Side-chain changes in a minibinder directed at Cerasicoccus gluconokinase

The binder covered a surface near the C-terminus of gluconokinase from Cerasicoccus, made up chiefly of a strand, a helix and the loops around them. This surface mixed hydrophobic side chains with polar and acidic ones. The binder, a 63-residue miniprotein, met it mainly through its second strand and second helix.

Target sequence: MRPALIIGGVCLTGKTTLAHVIQKQANFRVEVIEGDELHTAVAIAKMRAGLPLNEDDREAWRSRIGVRIAQRPSDRLRVITCSALTRFTRDTLRSHGDCQFVFLTIPRALAELRATYRLMAEDEHFFQPAKYASLLDGQYRDLQIPNETETDCQVFDAEAIDADTIASLCLQDLRSD

Starting binder sequence: MTKRELERHKFRYRVFAHLKDGKRTFAIFNATPAEAPSKVAELERAWKNKYGKNFAYVEVRII

This is the structural model for those sequences.
């Protein structure tokens, strides 16, 4: 059975794009699971209102991702997008089952630029500009890029390496286990 | 570890792209010794395409 593949990184690093590129390149079935969709309804309402999540909200979120990790389908790879910014969060996910991590980094300035472009898009879904500023500030403050002791983590500079290349490298590992 | 077991073992690699302006970037991946050259080449091609004339060379380390 294949481990769950967790795509980590701050908001706007391209986690979702990479997940779909992996799905497109794979010659086997891939299920993409957007971690942000696994928040409770209460947590989603808070985020839409620009309100901070508390630790109970984050614990529930980690647990719901953990349920998806603990599922062990034999017929597909699960690719789960999840910021997984802290060692604590990554260890919590590991406690639910076999994981491999692909962690994407970008400079904070690029994340901020991408947030600006997203707000300027003609899509009227984004109605709280301060939401991204507050979110990015918190995420970069919390960010613990995986180090050498986290041997289940691959790390890629997503500013420097395109999603097609990262996906190709990830798929080579997933075939050889 | 036997020679055959070593050849199948996944080592952890850190690959730096060194730029002519003195900056660098990196990737960390897992590979067997047989797989590693092709992964390094793929990264090098991506960095050459991205940085053009500013690209200098790659440096490979097992970590």
């Amino acid at each position: 059975m294949r481990p769950a593949l967790i795509i980590g990184g701050v908001c706007l690093t391209g986690k979702t794009t990479l997940a779909h590129v992996i799905q497109k390149q794979a010659n086997f079935r891939v299920e993409v699971i957007e971690g942000d969709e696994l928040h409770t309804a209460v947590a989603i309402a808070k985020m839409r209102a620009g309100l901070p999540l508390n630790e109970d909200d984050r614990e529930a979120w980690r647990s719901r991702i953990g349920v998806r990790i603990a599922q062990r389908p034999s017929d597909r790879l699960r690719v789960i997008t999840c910021s997984a910014l802290t060692r604590f969060t990554r260890d919590t996910l590991r406690s639910h089952g076999d994981c491999q991590f692909v962690f994407l980094t970008i400079p904070r300035a690029l994340a901020e630029l991408r947030a600006t472009y997203r707000l300027m898009a003609e899509d009227e879904h984004f109605f709280q500009p301060a939401k991204y500023a507050s979110l990015l500030d918190g995420q970069y403050r919390d960010l613990q890029i995986p180090n050498e002791t986290e041997t289940d983590c691959q790390v890629f500079d997503a500013e420097a390496i395109d999603a097609d290349t990262i996906a190709s490298l990830c798929l080579q590992d997933l075939r050889s286990d | 570890m036997t020679k055959r077991e070593l050849e199948r073992h996944k080592f952890r690699y850190r690959v730096f792209a060194h730029l002519k302006d003195g900056k660098r970037t990196f990737a960390i991946f897992n590979a067997t010794p047989a797989e590693a050259p092709s992964k390094v080449a793929e990264l090098e091609r991506a960095w050459k395409n991205k940085y053009g004339k500013n690209f200098a060379y790659v440096e490979v380390r097992i970590i």

Nothing was measured in the laboratory, and all structures and effects on binding were computed. A script chose the changes, and each mutant was compared with the parent sequence, meaning the best design up to that point. All changes were made in the binder, and residues of the target are identified as such.

1. The R12L/E42V/N49R mutant was predicted to bind more strongly than the starting sequence, and became the parent. On the first strand, L12 gave up arginine's hydrogen bonds to the target backbone at E150 and C153 and rested against target E148 and T151. On the second helix, V42 lost hydrogen bonds to target S168 and Q172 but still touched L169. R49 added a salt bridge to target D162 and a hydrogen bond to T165, where asparagine had made no lasting contact. Nonpolar packing and the new charge pair may together have outweighed the lost bonds.

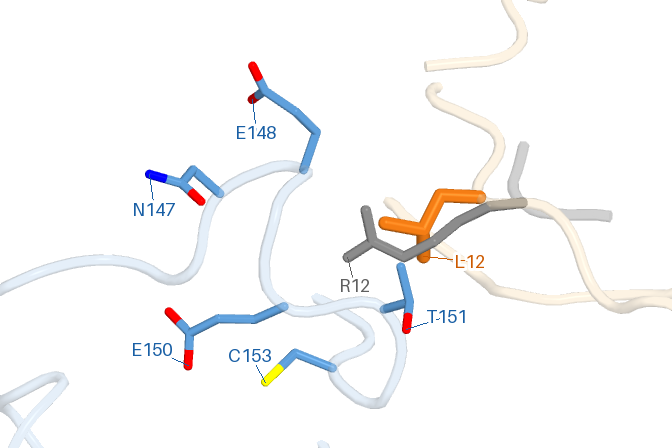
R12L beside target E148, E150, T151 and C153, with the old side chain in gray, the new one in orange and target residues in blue. Here and below, any dashes link polar atoms that lie close in one sampled model; some don't hold up in repeat predictions, and the text doesn't count them.

2. For F26V/W47Y, the computed consequence was a large loss of binding, and the parent sequence was kept. Strand position 26 only grazed the target with either side chain, and helix residue Y47 lay against target A160 and I161 as tryptophan had. The contacts did not explain the loss.

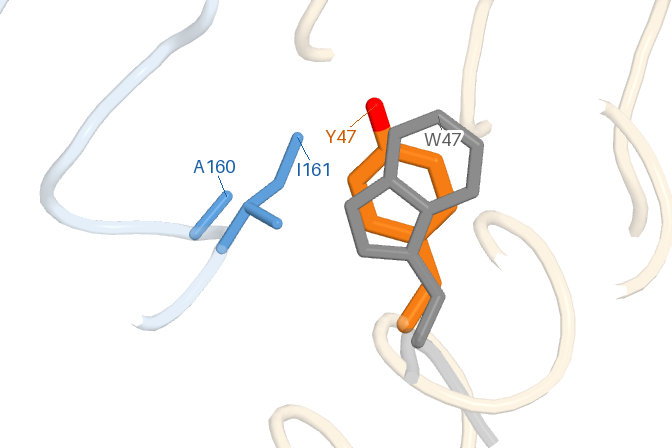
W47Y with target A160 and I161.

3. What F26V/W47Y/I62R produced in the model was much tighter binding, and all three changes were carried forward. Y47 touched target I161 but no longer A160, and binder K39 gained a hydrogen bond to target Q154. Only I62R separated this mutant from the previous one, yet neither side chain at that third-strand position held a contact with the target. Its effect was presumably indirect.

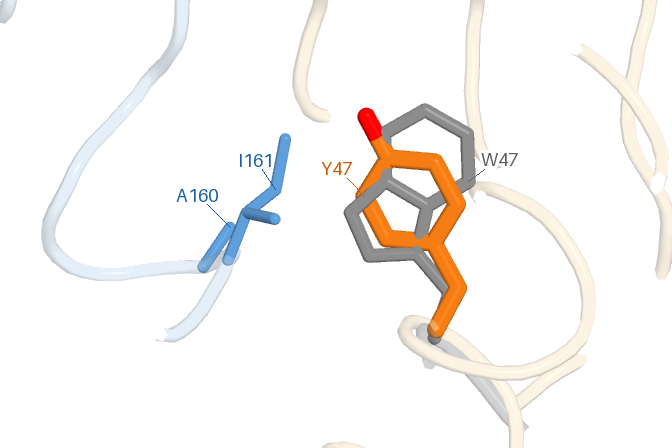
W47Y beside target A160 and I161.

4. In the predictions, F29Q/L43W appeared to compromise binding severely, and it was discarded. In the parent sequence, F29 lay against target Q154, and L43 sat among target F156, I161 and L169. The mutant could not be placed reliably on the target. Tryptophan may have been too bulky for that hydrophobic patch, although losing the ring at position 29 could also have mattered.

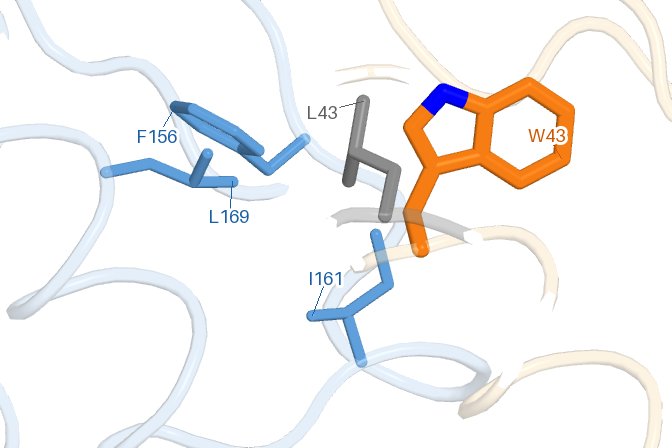
L43W with target F156, I161 and L169.

5. The E35H/K39H/R49Y mutant was expected to bind far more weakly than the parent sequence, and was set aside. No dependable complex emerged. K39 had formed a salt bridge with target D173, hydrogen-bonded to Q154 and touched L169, while R49 had bonded to target T165. Histidine, shorter than lysine and mostly uncharged, probably could not fill its role, whatever was gained by removing the charge of E35 near target D173.

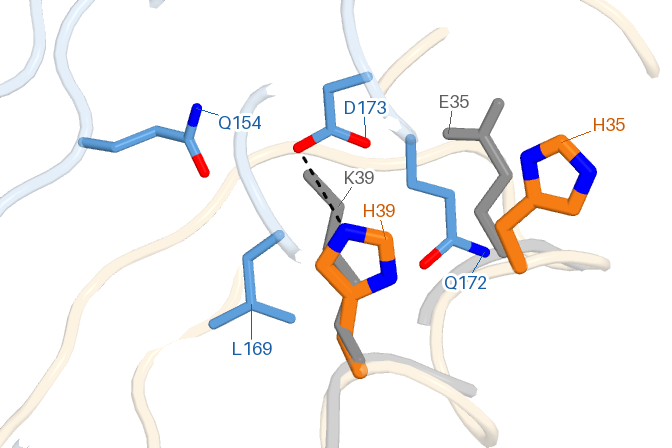
K39H and E35H with target Q154, L169, Q172 and D173.

6. The modelled result of I28M/V42A/K50G was a large loss of affinity, so the parent sequence stood. M28 kept the backbone pairing with target V155 and also reached N147 and C153. However, A42 only brushed target L169, and G50 lost lysine's hydrogen bond to the backbone of target E159. Trimming the helix face, and placing a flexible glycine within it, plausibly cost more than methionine could add.

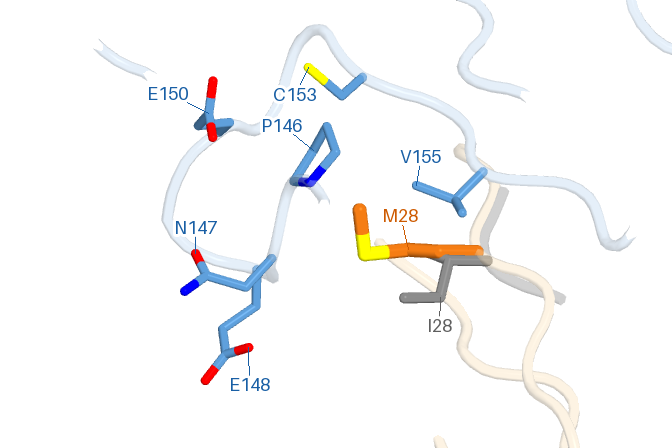
I28M with target N147, C153 and V155.

7. E35R/R61E produced tighter predicted binding, and both changes entered the parent sequence. On the second helix, E35 had sat near the like charge of target D173. R35 instead hydrogen-bonded to the backbone of target Q172, though it approached another like charge, target R175. Position 61, on the third strand, made no lasting contact before or after. Relief of the acidic repulsion may have helped, but the changes were not tested separately.

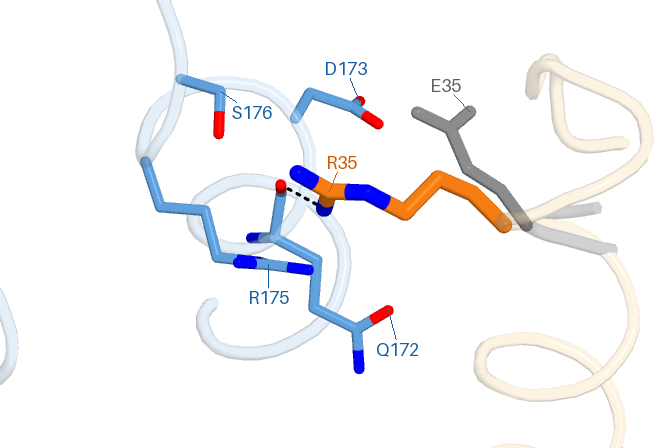
E35R with target Q172, D173, R175 and S176.

8. According to the model, N30E/K50I/Y51V weakened binding greatly, and it was not retained. The mutant had no trustworthy bound arrangement. In the parent sequence, N30 had hydrogen-bonded with target Q100, T151 and Q154, while K50 and Y51 had covered target A160. A glutamate side chain cannot donate hydrogen bonds as asparagine does, and the β-branched replacements may have suited the helix poorly.

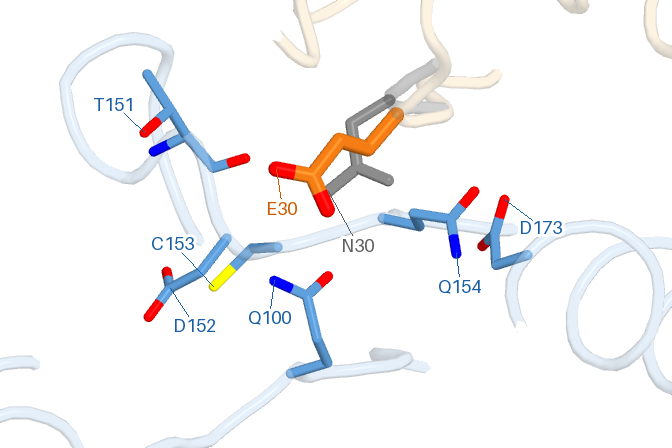
N30E, laid onto the earlier design's pose, with target Q100, T151, D152 and Q154.

9. The L12V/A27Y mutant was predicted to bind much less well than the parent sequence, and was dropped. V12 kept contact with target E148 but lost T151. Y27 extended beyond alanine's partner, target F156, to Q154 and L169, while binder T25 lost its hold on target D157 and A160. The larger ring may have displaced the second strand.

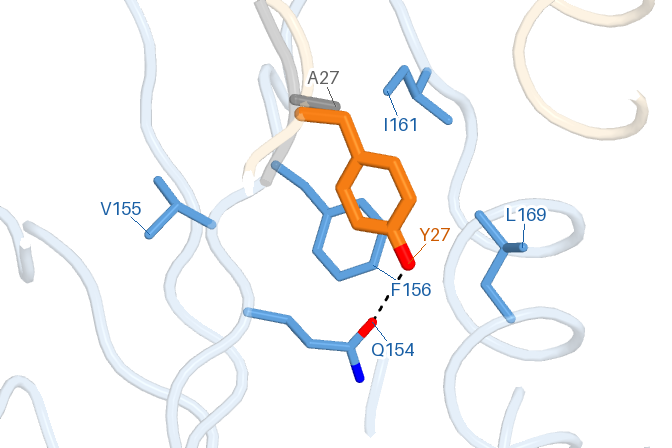
A27Y with target Q154, F156 and L169.

10. For K39R/Y47W, the computed effect was a loss of binding, and the parent sequence remained. R39 preserved the salt bridge to target D173 but hydrogen-bonded to Q172 in place of Q154, and binder R35 lost its bond to the backbone of target Q172. W47 regained contact with target A160. Either the rearranged polar contacts or the larger ring could have been responsible.

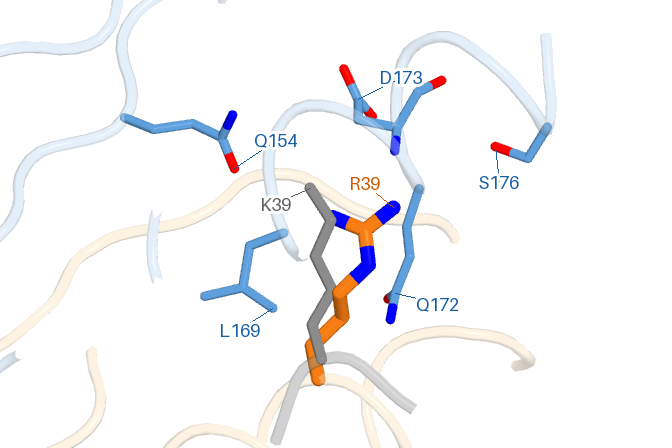
K39R with target Q154, L169, Q172 and D173.

11. What L12A/N30E/R49I yielded was far weaker predicted binding, and it was rejected. The model found no convincing placement for it. The changes removed side chains that had engaged target E148 and T151 (L12), Q100, T151 and Q154 (N30), and T165 (R49). As in mutant 8, glutamate at position 30 may also have been unwelcome beside an acidic target loop.

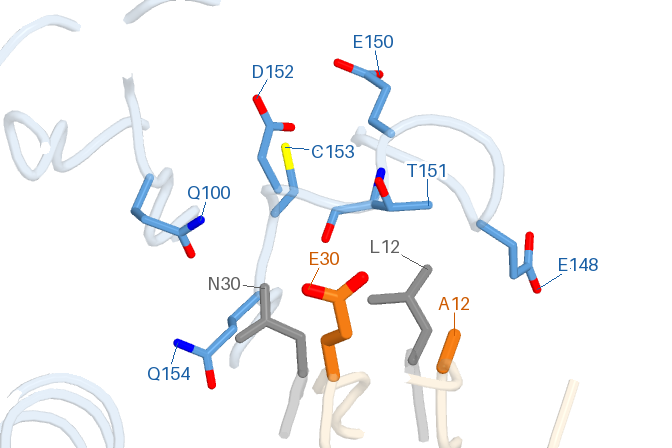
N30E and L12A with target Q100, E148, T151 and Q154.

12. In the calculations, V26T/I28V/R35D appeared roughly neutral, and the parent sequence was left as it was. T26 remained marginal to the interface, and V28 preserved both backbone pairing and side-chain contact with target V155. D35 made no lasting contact, while binder R49 gained a salt bridge to target D162. A positive charge at position 35 therefore seemed dispensable, at least in this combination.

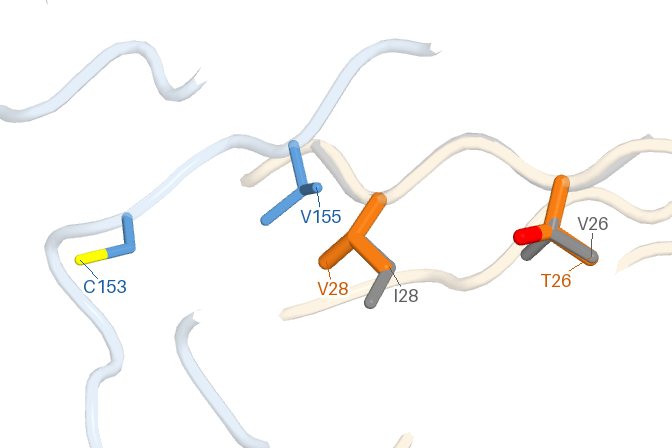
I28V and V26T with target C153 and V155.

13. The A27F/A46I/R49Y mutant was expected to show much weaker binding than the parent sequence, and went no further. Its position on the target was too uncertain to interpret. A27 had sat against target F156, and both A46 and R49 had met target T165. Larger side chains at the alanine sites probably hindered close approach, and arginine's charge was lost as well.

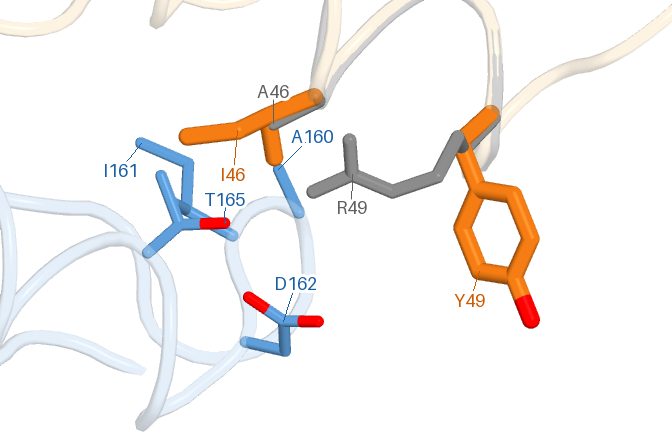
A46I and R49Y, laid onto the earlier design's pose, with target I161, D162 and T165.

14. The predicted consequence of F29W/R35K/A46G was a steep fall in affinity, and the changes were not kept. W29 added contact with target F156, and K35 bonded to the target backbone at Q172 and R175. G46, however, scarcely reached target T165, binder L43 lost target L169, and binder T25 and N30 lost hydrogen bonding to target D157 and Q154, respectively. The added contacts apparently did not repay these losses.

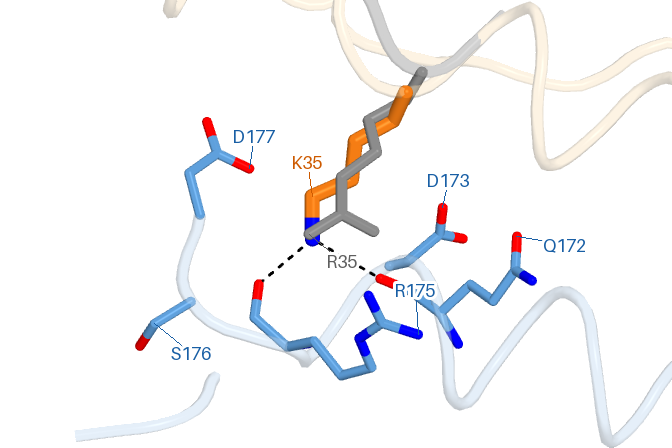
R35K with target Q172, R175 and D177.

15. A27W/Y51V gave much weaker modelled binding, leaving the parent sequence in place. W27 spread over target F156, D157 and I161, but V51 fell short of tyrosine's partner, target A160. Binder R35 and R49 also lost their hydrogen bonds to the target, suggesting that the helix had shifted.

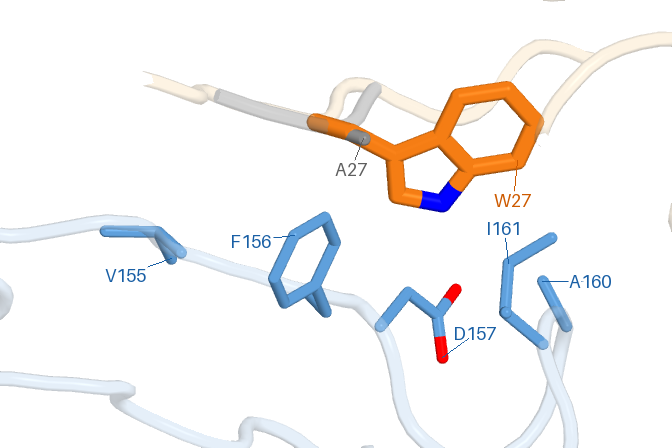
A27W with target F156, D157 and I161.

16. By the model's account, L43M/R49Y/Y51G impaired binding severely, and it was discarded. M43 touched target F156 and L169 but, unlike leucine, missed I161. Neither Y49 nor G51 kept a stable contact, so this end of the helix presumably lost much of its grip around target A160 and T165.

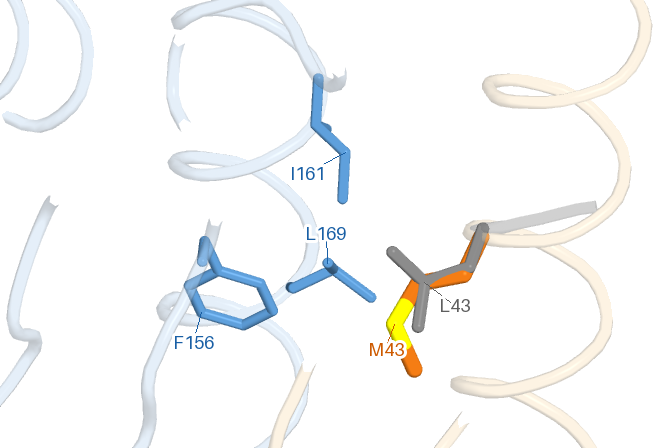
L43M with target F156, I161 and L169.

17. The F29S/A46M mutant was predicted to bind more weakly than the parent sequence, and was not adopted. S29 replaced ring packing against target Q154 with a hydrogen bond, and M46 reached target I161 as well as T165. Binder T25 and N30 meanwhile lost hydrogen bonds to the target, which may have outweighed those additions.

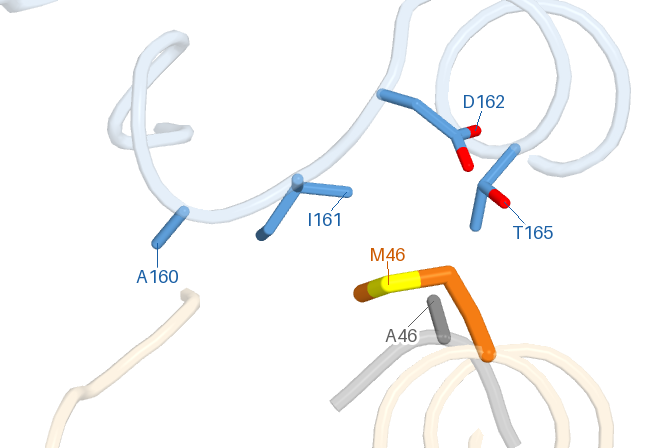
A46M with target I161, D162 and T165.

18. For I28F/F29Y/S38E, the computed outcome was a large loss of binding, and the parent sequence was retained. F28 still paired with target V155 and also touched E148, while Y29 added target F156. E38 lay against target Q172 without serine's hydrogen bond, and binder L43 lost target I161. Crowding along the strand, or an extra negative charge facing an acidic surface, could account for the result.

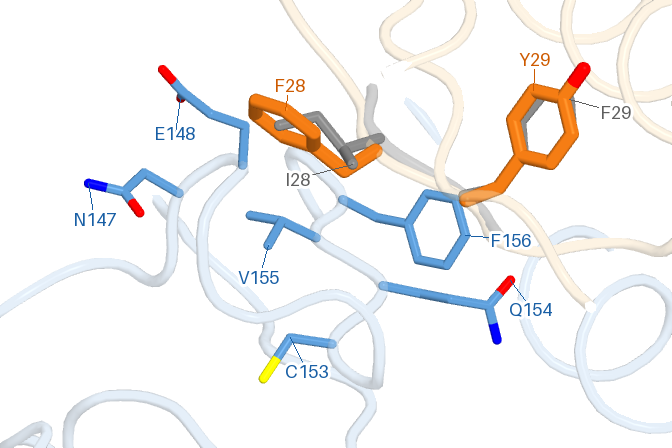
I28F and F29Y with target E148, Q154, V155 and F156.

The best design overall was mutant 7, which carried R12L/F26V/E35R/E42V/W47Y/N49R/R61E/I62R and was predicted to bind far better than the starting sequence, with a confidently modelled interface.

Final binder sequence: MTKRELERHKFLYRVFAHLKDGKRTVAIFNATPARAPSKVAVLERAYKRKYGKNFAYVEVERI

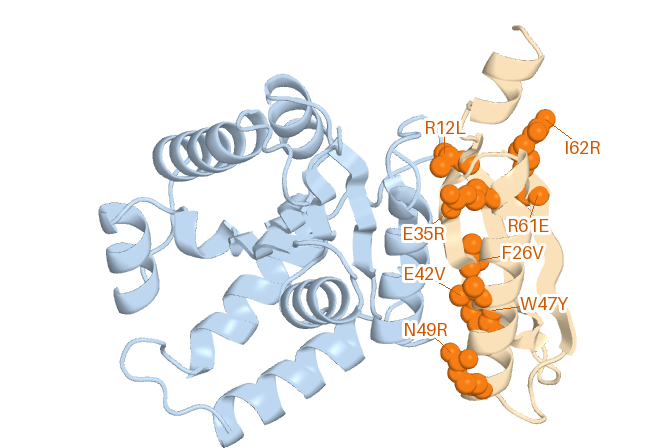
The final complex, with the target in pale blue, the binder in pale orange and side chains that differ from the start as orange spheres.

Because changes came in groups, the preferences at single positions remained inferences. Along the binder's second strand, the predictions favored a β-branched residue, isoleucine or valine, at position 28, paired through its backbone with target V155. Around it they favored a small A27 against target F156, F29 against target Q154, and the hydrogen-bonding T25 and N30, with L12 supporting from the first strand.

On the helix, they favored leucine at position 43 in the patch formed by target F156, I161 and L169, flanked by compact V42 and A46 and aromatic Y47 and Y51. Basic K39, R49 and K50 suited the target's acidic rim, whereas position 35 tolerated either charge, and R62 helped without a steady contact. The predictions argued against aromatic bulk at position 27, tryptophan at 43, glutamate at 30, glycine in the helix, and the loss of R49 or Y51, even when a mutant gained contacts elsewhere.